# Substitutions in a nanobody against a protein-tyrosine-phosphatase

The target was the protein-tyrosine-phosphatase of Sunxiuqinia elliptica.

Target sequence: MTILFICRGGRSCKSIMAKEILQAMDPKLAVTATGLEPLTEVLPLAQQAMEEVKLNLHQDNFTPLAEASQKSYTFLITLSENTREAYRQLSLHYEHKLHLSFSNPEQPKHSFASPIEAYRHLRDDIYSELFYFYQHILTKKAAE

Starting nanobody, numbered sequentially: EVQLVESGGGLVQAGGSLRLSCVASGITDDLVWMAWYRQPPGNERDWVATIFLDKLGYADSVKGRFTVSRDNAKNTLYLQMNSLEPEDTATYYCWDAGRKIWGQGTLVTVSS

Predicted structure:
């Protein structure tokens, strides 16, 4: 069972956040995090939100797209609107494709009391969506 | 240095109850992401229950019978197991998801 998360890259930490959360749920899962563009930094507020649940984000959690493209995946999961269709122009090999939509914490659609709350909201949304995916999709696929 | 120690396992008849404890030592911060797993004889570890911040989750096979809780003042995770069935026989493990630490396990045997 191999999973590829893809986000925009650049300032977007969504794919490495998703990777670290899913691997903490089940450390036996093979998870790769990549983006349309190289990851340029790990934003301090994303790091703070993840450290509150004892996870650490590192640049090394991100796999360059060219390297990620050399493997085959059971699931390809797009994590932002600009990746929903753009992945079709990439030479990726996968069995199943999913899209999980998450807000941009730098431009949230909701009013938050502080910027860290937007990143906490993103972290918690990723957890909830990946918990559903793990419990209802991954466990069913493994049982087949 | 950091250790998780489970206790409270034992032999119980079907329909009975047990309360498992998992004490975290060598830490001073809260238990924010913890889970229970169980390994039936001759099988792999299966997920049982999770606490993530203020969210609880349960495997379908234990929902309504088991309750996970924690006491951060005591650095302890609990699993209250009610209406036990022979299929609940397993070694139960505590998992700290953030630190990626397993406990050593406590055996629960449910006799019919």
């Amino acid at each position: 069972m191999t999973i590829l998360f893809i986000c925009r890259g650049g300032r977007s930490c969504k794919s490495i956040m998703a990777k670290e959360i899913l691997q903490a749920m089940d450390p036996k899962l093979a998870v790769t995090a990549t983006g349309l563009e190289p990851l340029t930094e790990v934003l301090p507020l994303a790091q703070q939100a993840m450290e509150e649940v004892k996870l650490n984000l590192h640049q090394d959690n991100f796999t360059p797209l060219a390297e990620a493209s050399q493997k085959s995946y059971t699931f390809l999961i797009t994590l932002s609107e600009n990746t929903r269709e753009a992945y079709r122009q990439l030479s990726l090999h996968y069995e199943h494709k999913l899209h999980l939509s998450f807000s941009n914490p730098e431009q949230p659609k909701h009013s938050f009391a502080s910027p860290i709350e937007a990143y906490r909201h993103l972290r918690d949304d990723i957890y909830s969506e990946l918990f559903y995916f793990y419990q209802h999709i991954l466990t069913k696929k493994a049982a087949e | 240095e950091v250790q998780l120690v489970e206790s409270g396992g034992g032999l119980v008849q079907a329909g009975g109850s047990l309360r498992l404890s998992c004490v975290a030592s060598g830490i001073t911060d809260d238990l924010v992401w913890m889970a229970w797993y169980r390994q039936p004889p001759g099988n792999e570890r299966d997920w049982v229950a999770t606490i993530f911040l203020d969210k609880l989750g349960y495997a379908d096979s234990v929902k309504g019978r088991f309750t996970v809780s924690r006491d951060n003042a005591k650095n302890t995770l609990y699993l209250q197991m009610n209406s036990l069935e022979p299929e609940d026989t397993a070694t139960y493990y505590c998992w700290d998801a953030g630190r990626k630490i397993w406990g050593q396990g406590t055996l629960v045997t449910v006799s019919s």

All structures and outcomes below came from computational prediction, and none was measured.

## Step 1: G to V at position 98

With this CDR3 substitution, predicted binding fell sharply. Binder G98 had grazed target V53, K54 and L55, and the valine variant could not be placed reliably. There may have been no room for a branched side chain.

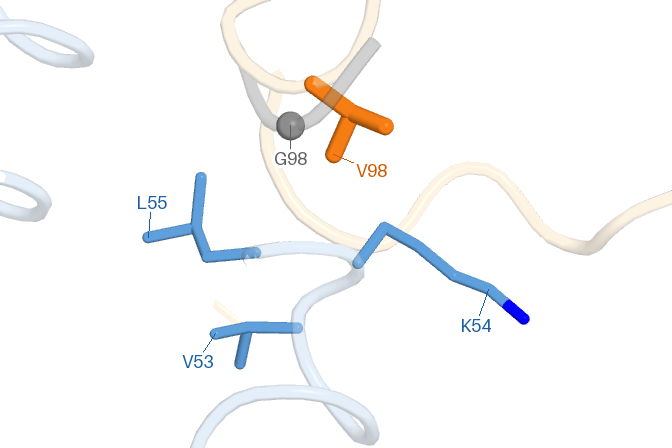
G to V at position 98, with the old residue gray, the new one orange and target V53, K54 and L55 blue. Dashes in these pictures mark polar contacts in a single prediction; only those that persist from model to model count as bonds in the text.

## Step 2: F to K at position 52

According to the model, this CDR2 substitution greatly diminished binding. Binder F52 had rested against target V53 and Y127, whereas lysine gave no dependable complex. Trading an aromatic ring for a charge probably suited those hydrophobic neighbours poorly.

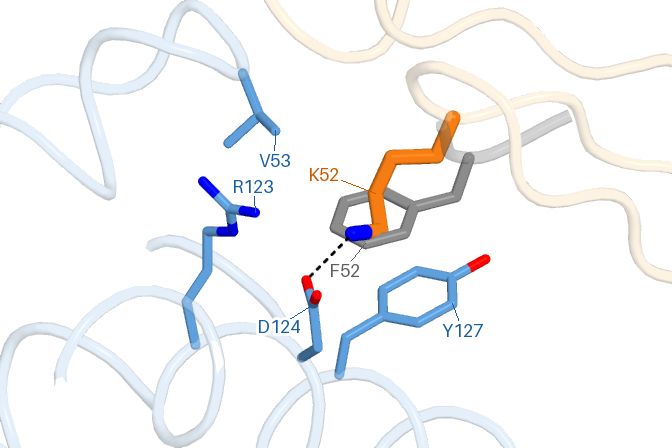
F to K at position 52, with target V53, R123, D124 and Y127.

## Step 3: G to D at position 98

For this variant, modelled binding deteriorated severely. Glycine's light contacts gave way to an uncertain binding arrangement. Although aspartate could in principle pair with target K54, a complementary charge apparently could not make up for losing glycine.

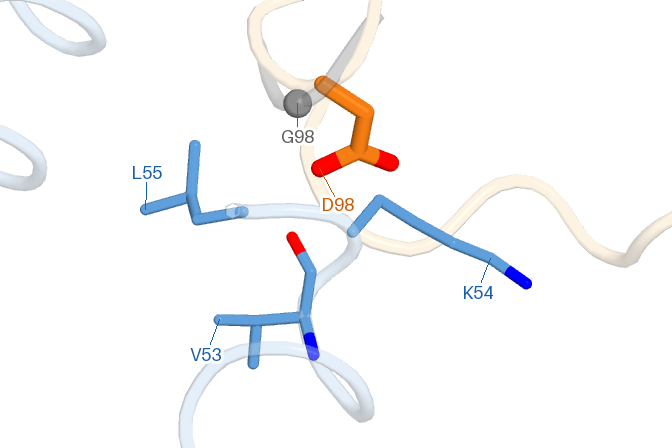
G to D at position 98, with target V53, K54 and L55.

## Step 4: V to L at position 32

Predicted affinity was lower than for the parent sequence. Binder V32, in CDR1, had fitted against target V53 and K54, while leucine only brushed E52 and V53. The longer side chain made poorer contact, suggesting that shape mattered more than hydrophobic bulk.

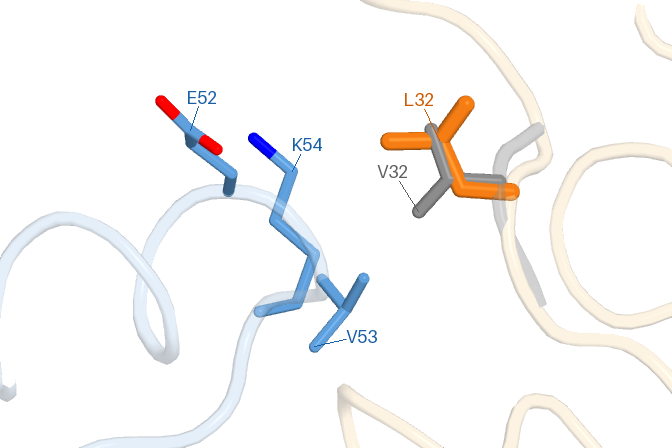
V to L at position 32, with target E52, V53 and K54.

## Step 5: D to L at position 29 and K to Y at position 55

The computed consequence was much weaker binding, with no reliable placement. Binder D29 had formed a salt bridge with target K54, and binder K55 had skimmed target D124, Y127 and S128. Leucine cannot form that bridge, but the costs of the two substitutions could not be separated.

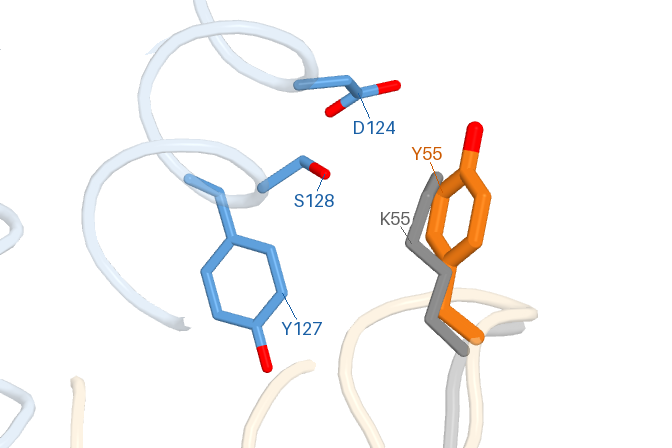
K to Y at position 55, with target D124, Y127 and S128.

## Step 6: L to F at position 53 and G to Q at position 98

With this pair applied, expected binding dropped steeply and the complex became uncertain. Binder L53 had leaned on target V53, which binder G98 also touched lightly. Losing glycine may have been enough, as in earlier steps, but neither substitution was tested alone.

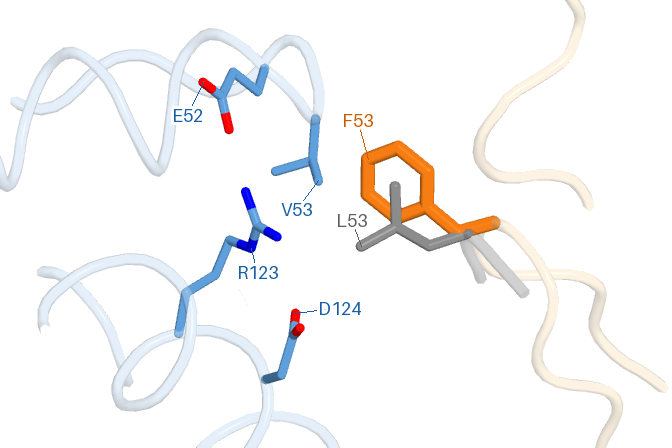
L to F at position 53, with target E52, V53, R123 and D124.

## Step 7: W to E at position 95

The model indicated diminished binding. Binder W95, in CDR3, had hydrogen-bonded to the backbone of target A24 and lain against P27. Glutamate only grazed A24, and binder A97 lost its packing there too. Tryptophan's broad ring and NH donor probably both mattered, and glutamate offers neither.

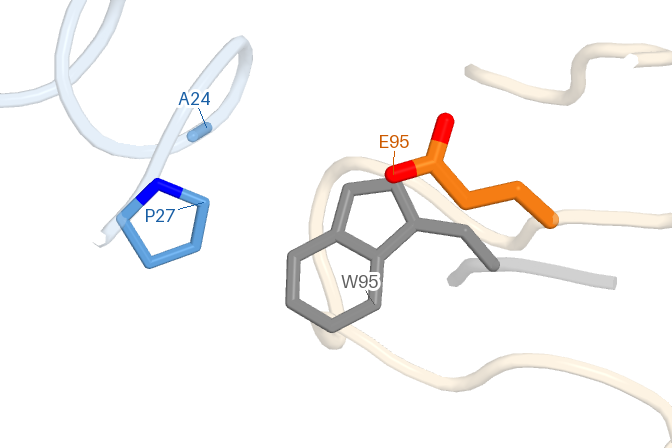
W to E at position 95, with target A24 and P27.

## Step 8: A to M at position 97

This variant's predicted binding deteriorated greatly. Binder A97 had sat against target A24, whereas methionine reached M25. Binder W95 also lost its hydrogen bond and its contact with target P27, suggesting that the extra bulk displaced CDR3.

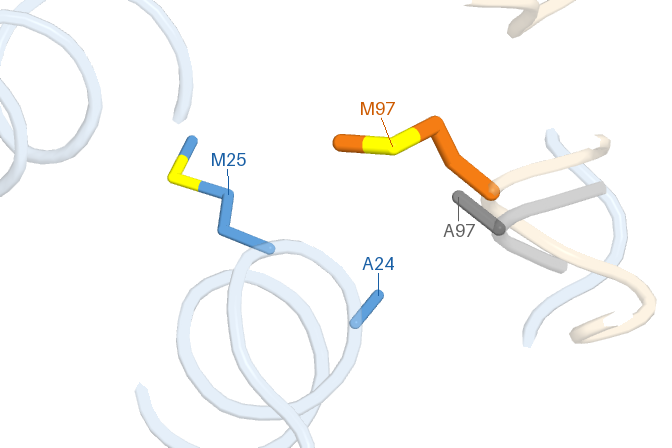
A to M at position 97, with target A24 and M25.

## Step 9: G to R at position 98

Computed affinity was far below that of the parent sequence, and no dependable arrangement replaced glycine's approach to target V53, K54 and L55. Hydrophobic, acidic and basic replacements had now fared alike, pointing to a need for glycine's small size or backbone freedom.

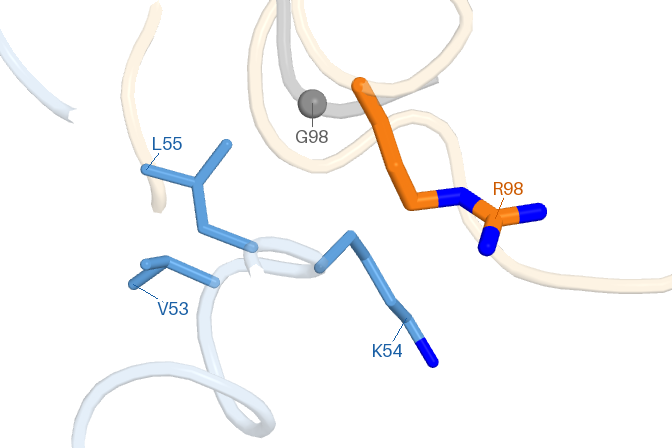
G to R at position 98, with target V53, K54 and L55.

## Step 10: T to V at position 50

The predicted result was stronger binding. Binder T50, in CDR2, had only skimmed target Y127, while valine settled against F131. Exchanging a hydroxyl for a methyl group kept the branched shape and probably suited this aromatic patch better. The variant became the parent sequence.

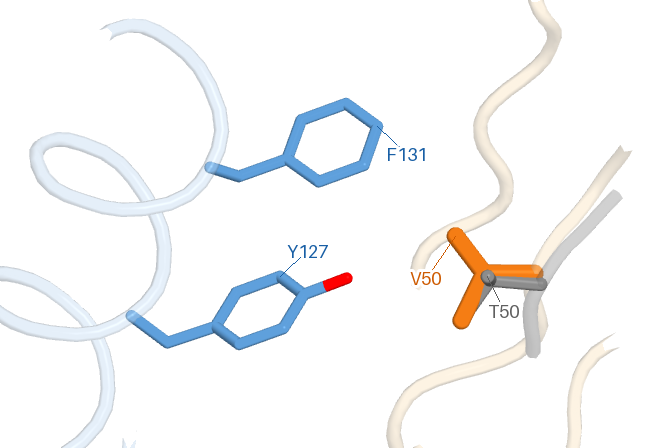
T to V at position 50, with target Y127 and F131.

## Step 11: F to Y at position 52

With this substitution, modelled binding rose. Binder Y52 kept the ring contacts with target V53 and Y127 and added hydrogen bonds to R123 and D124. The hydroxyl apparently reached polar partners without sacrificing packing. Y52 joined V50 in the parent sequence.

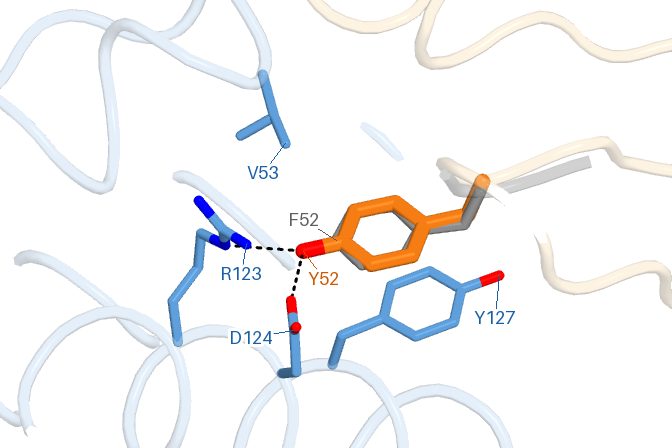
F to Y at position 52, with target V53, R123, D124 and Y127.

## Step 12: A to M at position 97

On the new parent sequence, the model again indicated greatly diminished binding. Methionine once more met target M25 instead of A24. This time binder W33 lost contact with target V53, W47 with target Y134, and Y58 its backbone hydrogen bond to target Q135. Bulk here seemed to disturb even distant contacts.

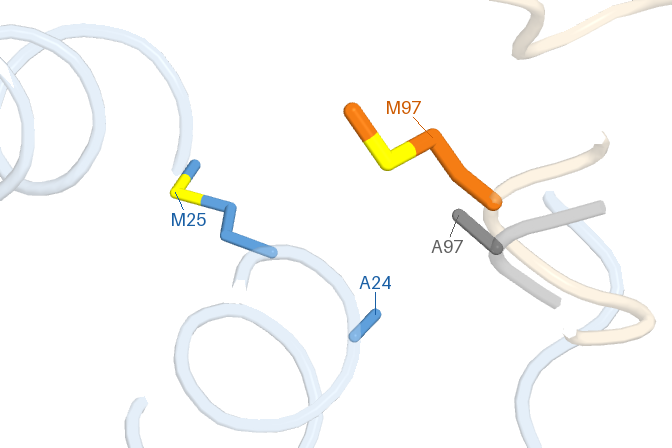
A to M at position 97, with target A24 and M25.

## Step 13: Y to M at position 52

For this variant, expected binding deteriorated sharply. Methionine retained contact with target Y127 but lost V53 and the hydrogen bonds to R123 and D124. Binder K55 gained a salt bridge to target D124, which did not compensate. A flexible chain apparently could not stand in for the hydroxyl-bearing ring.

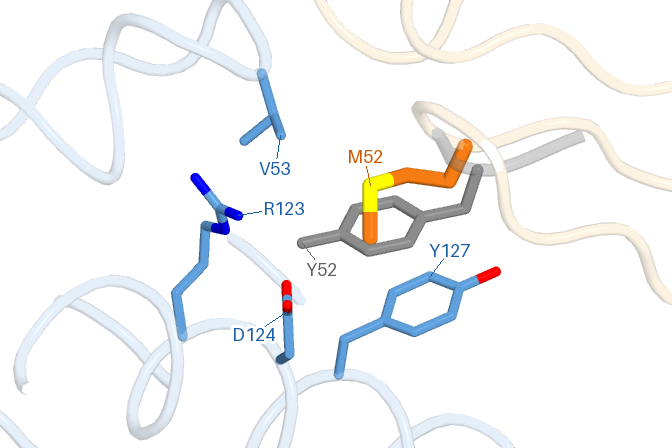
Y to M at position 52, with target V53, R123, D124 and Y127.

## Step 14: Y to F at position 52 and D to T at position 54

Predicted affinity was lower than for the parent sequence. Phenylalanine still lay against target V53 and Y127 but lacked tyrosine's hydrogen bonds. Binder position 54 had no consistent target contact before or after, so reversing step 11 was the likely cause.

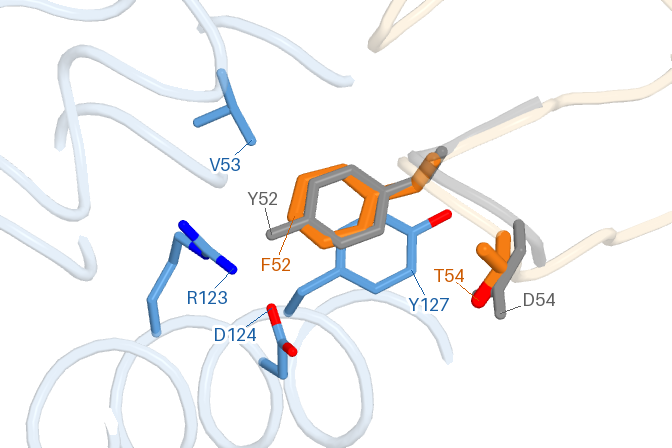
Y to F at position 52 and D to T at position 54, with target V53, R123, D124 and Y127.

## Step 15: K to R at position 55

The computed outcome was roughly preserved binding. Both residues hydrogen-bonded to target S128, so the two long, positive side chains seemed interchangeable. The parent sequence kept K55.

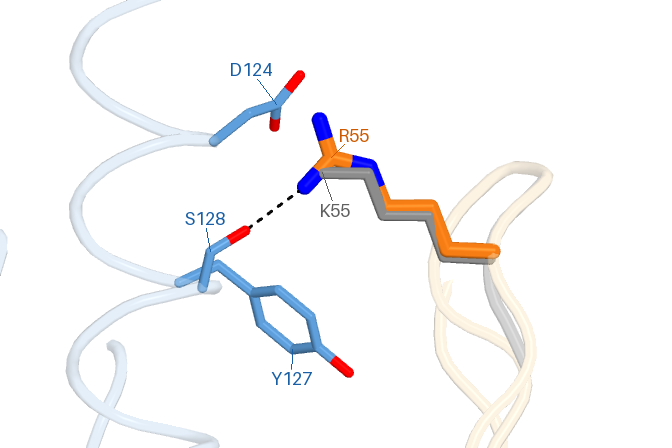
K to R at position 55, with target D124, Y127 and S128.

## Step 16: Y to F at position 52 and L to M at position 53

With both applied, predicted binding went down. Binder M53 kept leucine's contact with target V53 and also reached R123, but F52 again lacked the hydrogen bonds. The added packing apparently did not repay their loss.

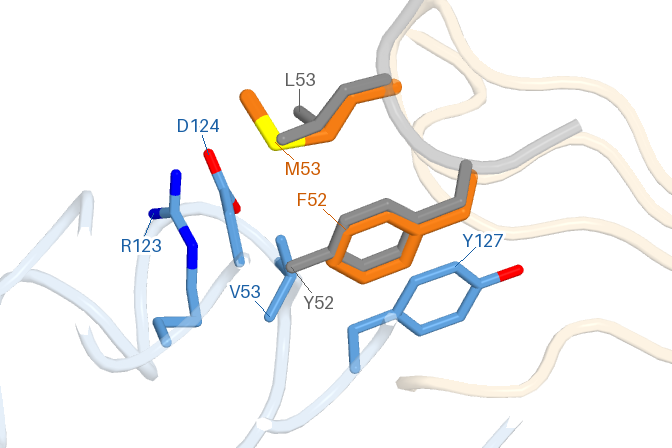
Y to F at position 52 and L to M at position 53, with target V53, R123, D124 and Y127.

## Step 17: D to I at position 30 and G to D at position 57

The model suggested diminished binding. Binder position 30 only brushed target K54 either way, while D57 pressed against target F131, which glycine had grazed. Binder W47 lost target Y134, and Y58 its hydrogen bond to target Q135. Crowding by aspartate was plausible, though neither substitution was isolated.

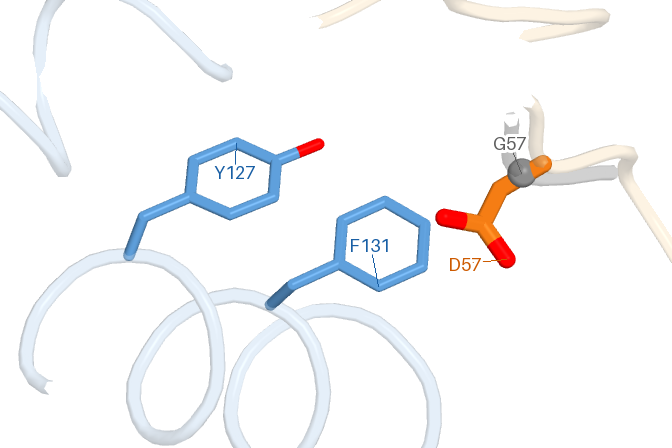
G to D at position 57, with target Y127 and F131.

## Step 18: V to P at position 32 and W to F at position 33

For this CDR1 variant, predicted binding improved. Proline kept valine's contacts with target V53 and K54. Phenylalanine retained target A24, L55 and Y127 but gave up I21, M25 and V53. Meanwhile, binder D30 gained a salt bridge with target K54, and binder K55 settled against target Y127. A stiffer loop or smaller ring may have improved the fit, but neither could be credited alone. Both substitutions were kept.

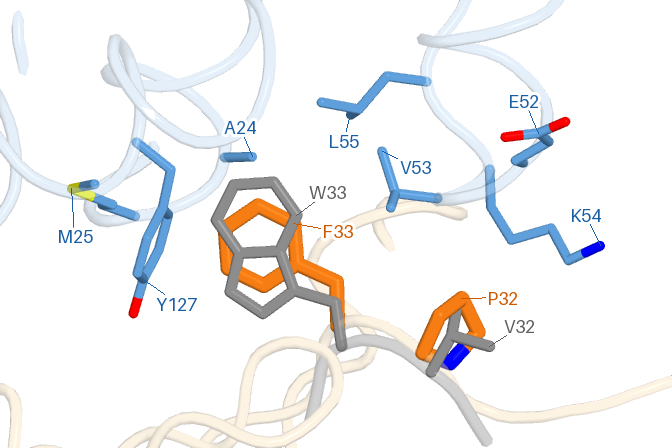
V to P at position 32 and W to F at position 33, with target A24, M25, E52, V53, K54, L55 and Y127.

## The resulting design

The best design carried P32, F33, V50 and Y52, and was predicted to bind far better than the starting nanobody, with a confidently modelled interface.

Final sequence: EVQLVESGGGLVQAGGSLRLSCVASGITDDLPFMAWYRQPPGNERDWVAVIYLDKLGYADSVKGRFTVSRDNAKNTLYLQMNSLEPEDTATYYCWDAGRKIWGQGTLVTVSS

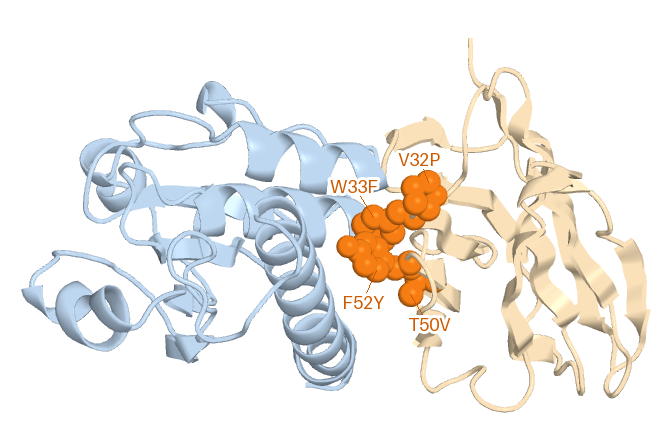
The final complex, with the target pale blue, the binder pale orange and the changed side chains as orange spheres.

## What this target wants from a binder

In CDR2, the predictions favored a compact nonpolar valine at position 50 against target F131, and tyrosine at 52, whose ring met target V53 and Y127 while its hydroxyl reached R123 and D124. Position 55 accepted lysine or arginine.

In CDR1, they favored P32 with F33, alongside acidic D29 and D30 facing target K54. In CDR3, they favored tryptophan at 95 against target A24 and P27, a small alanine at 97 and glycine at 98. Binder Y37, W47 and Y58 also contributed contacts but were never varied.

The predictions argued against replacing binder G98, lengthening position 32 to leucine or 97 to methionine, exchanging W95 for an acid, and removing either the ring or the hydroxyl of Y52.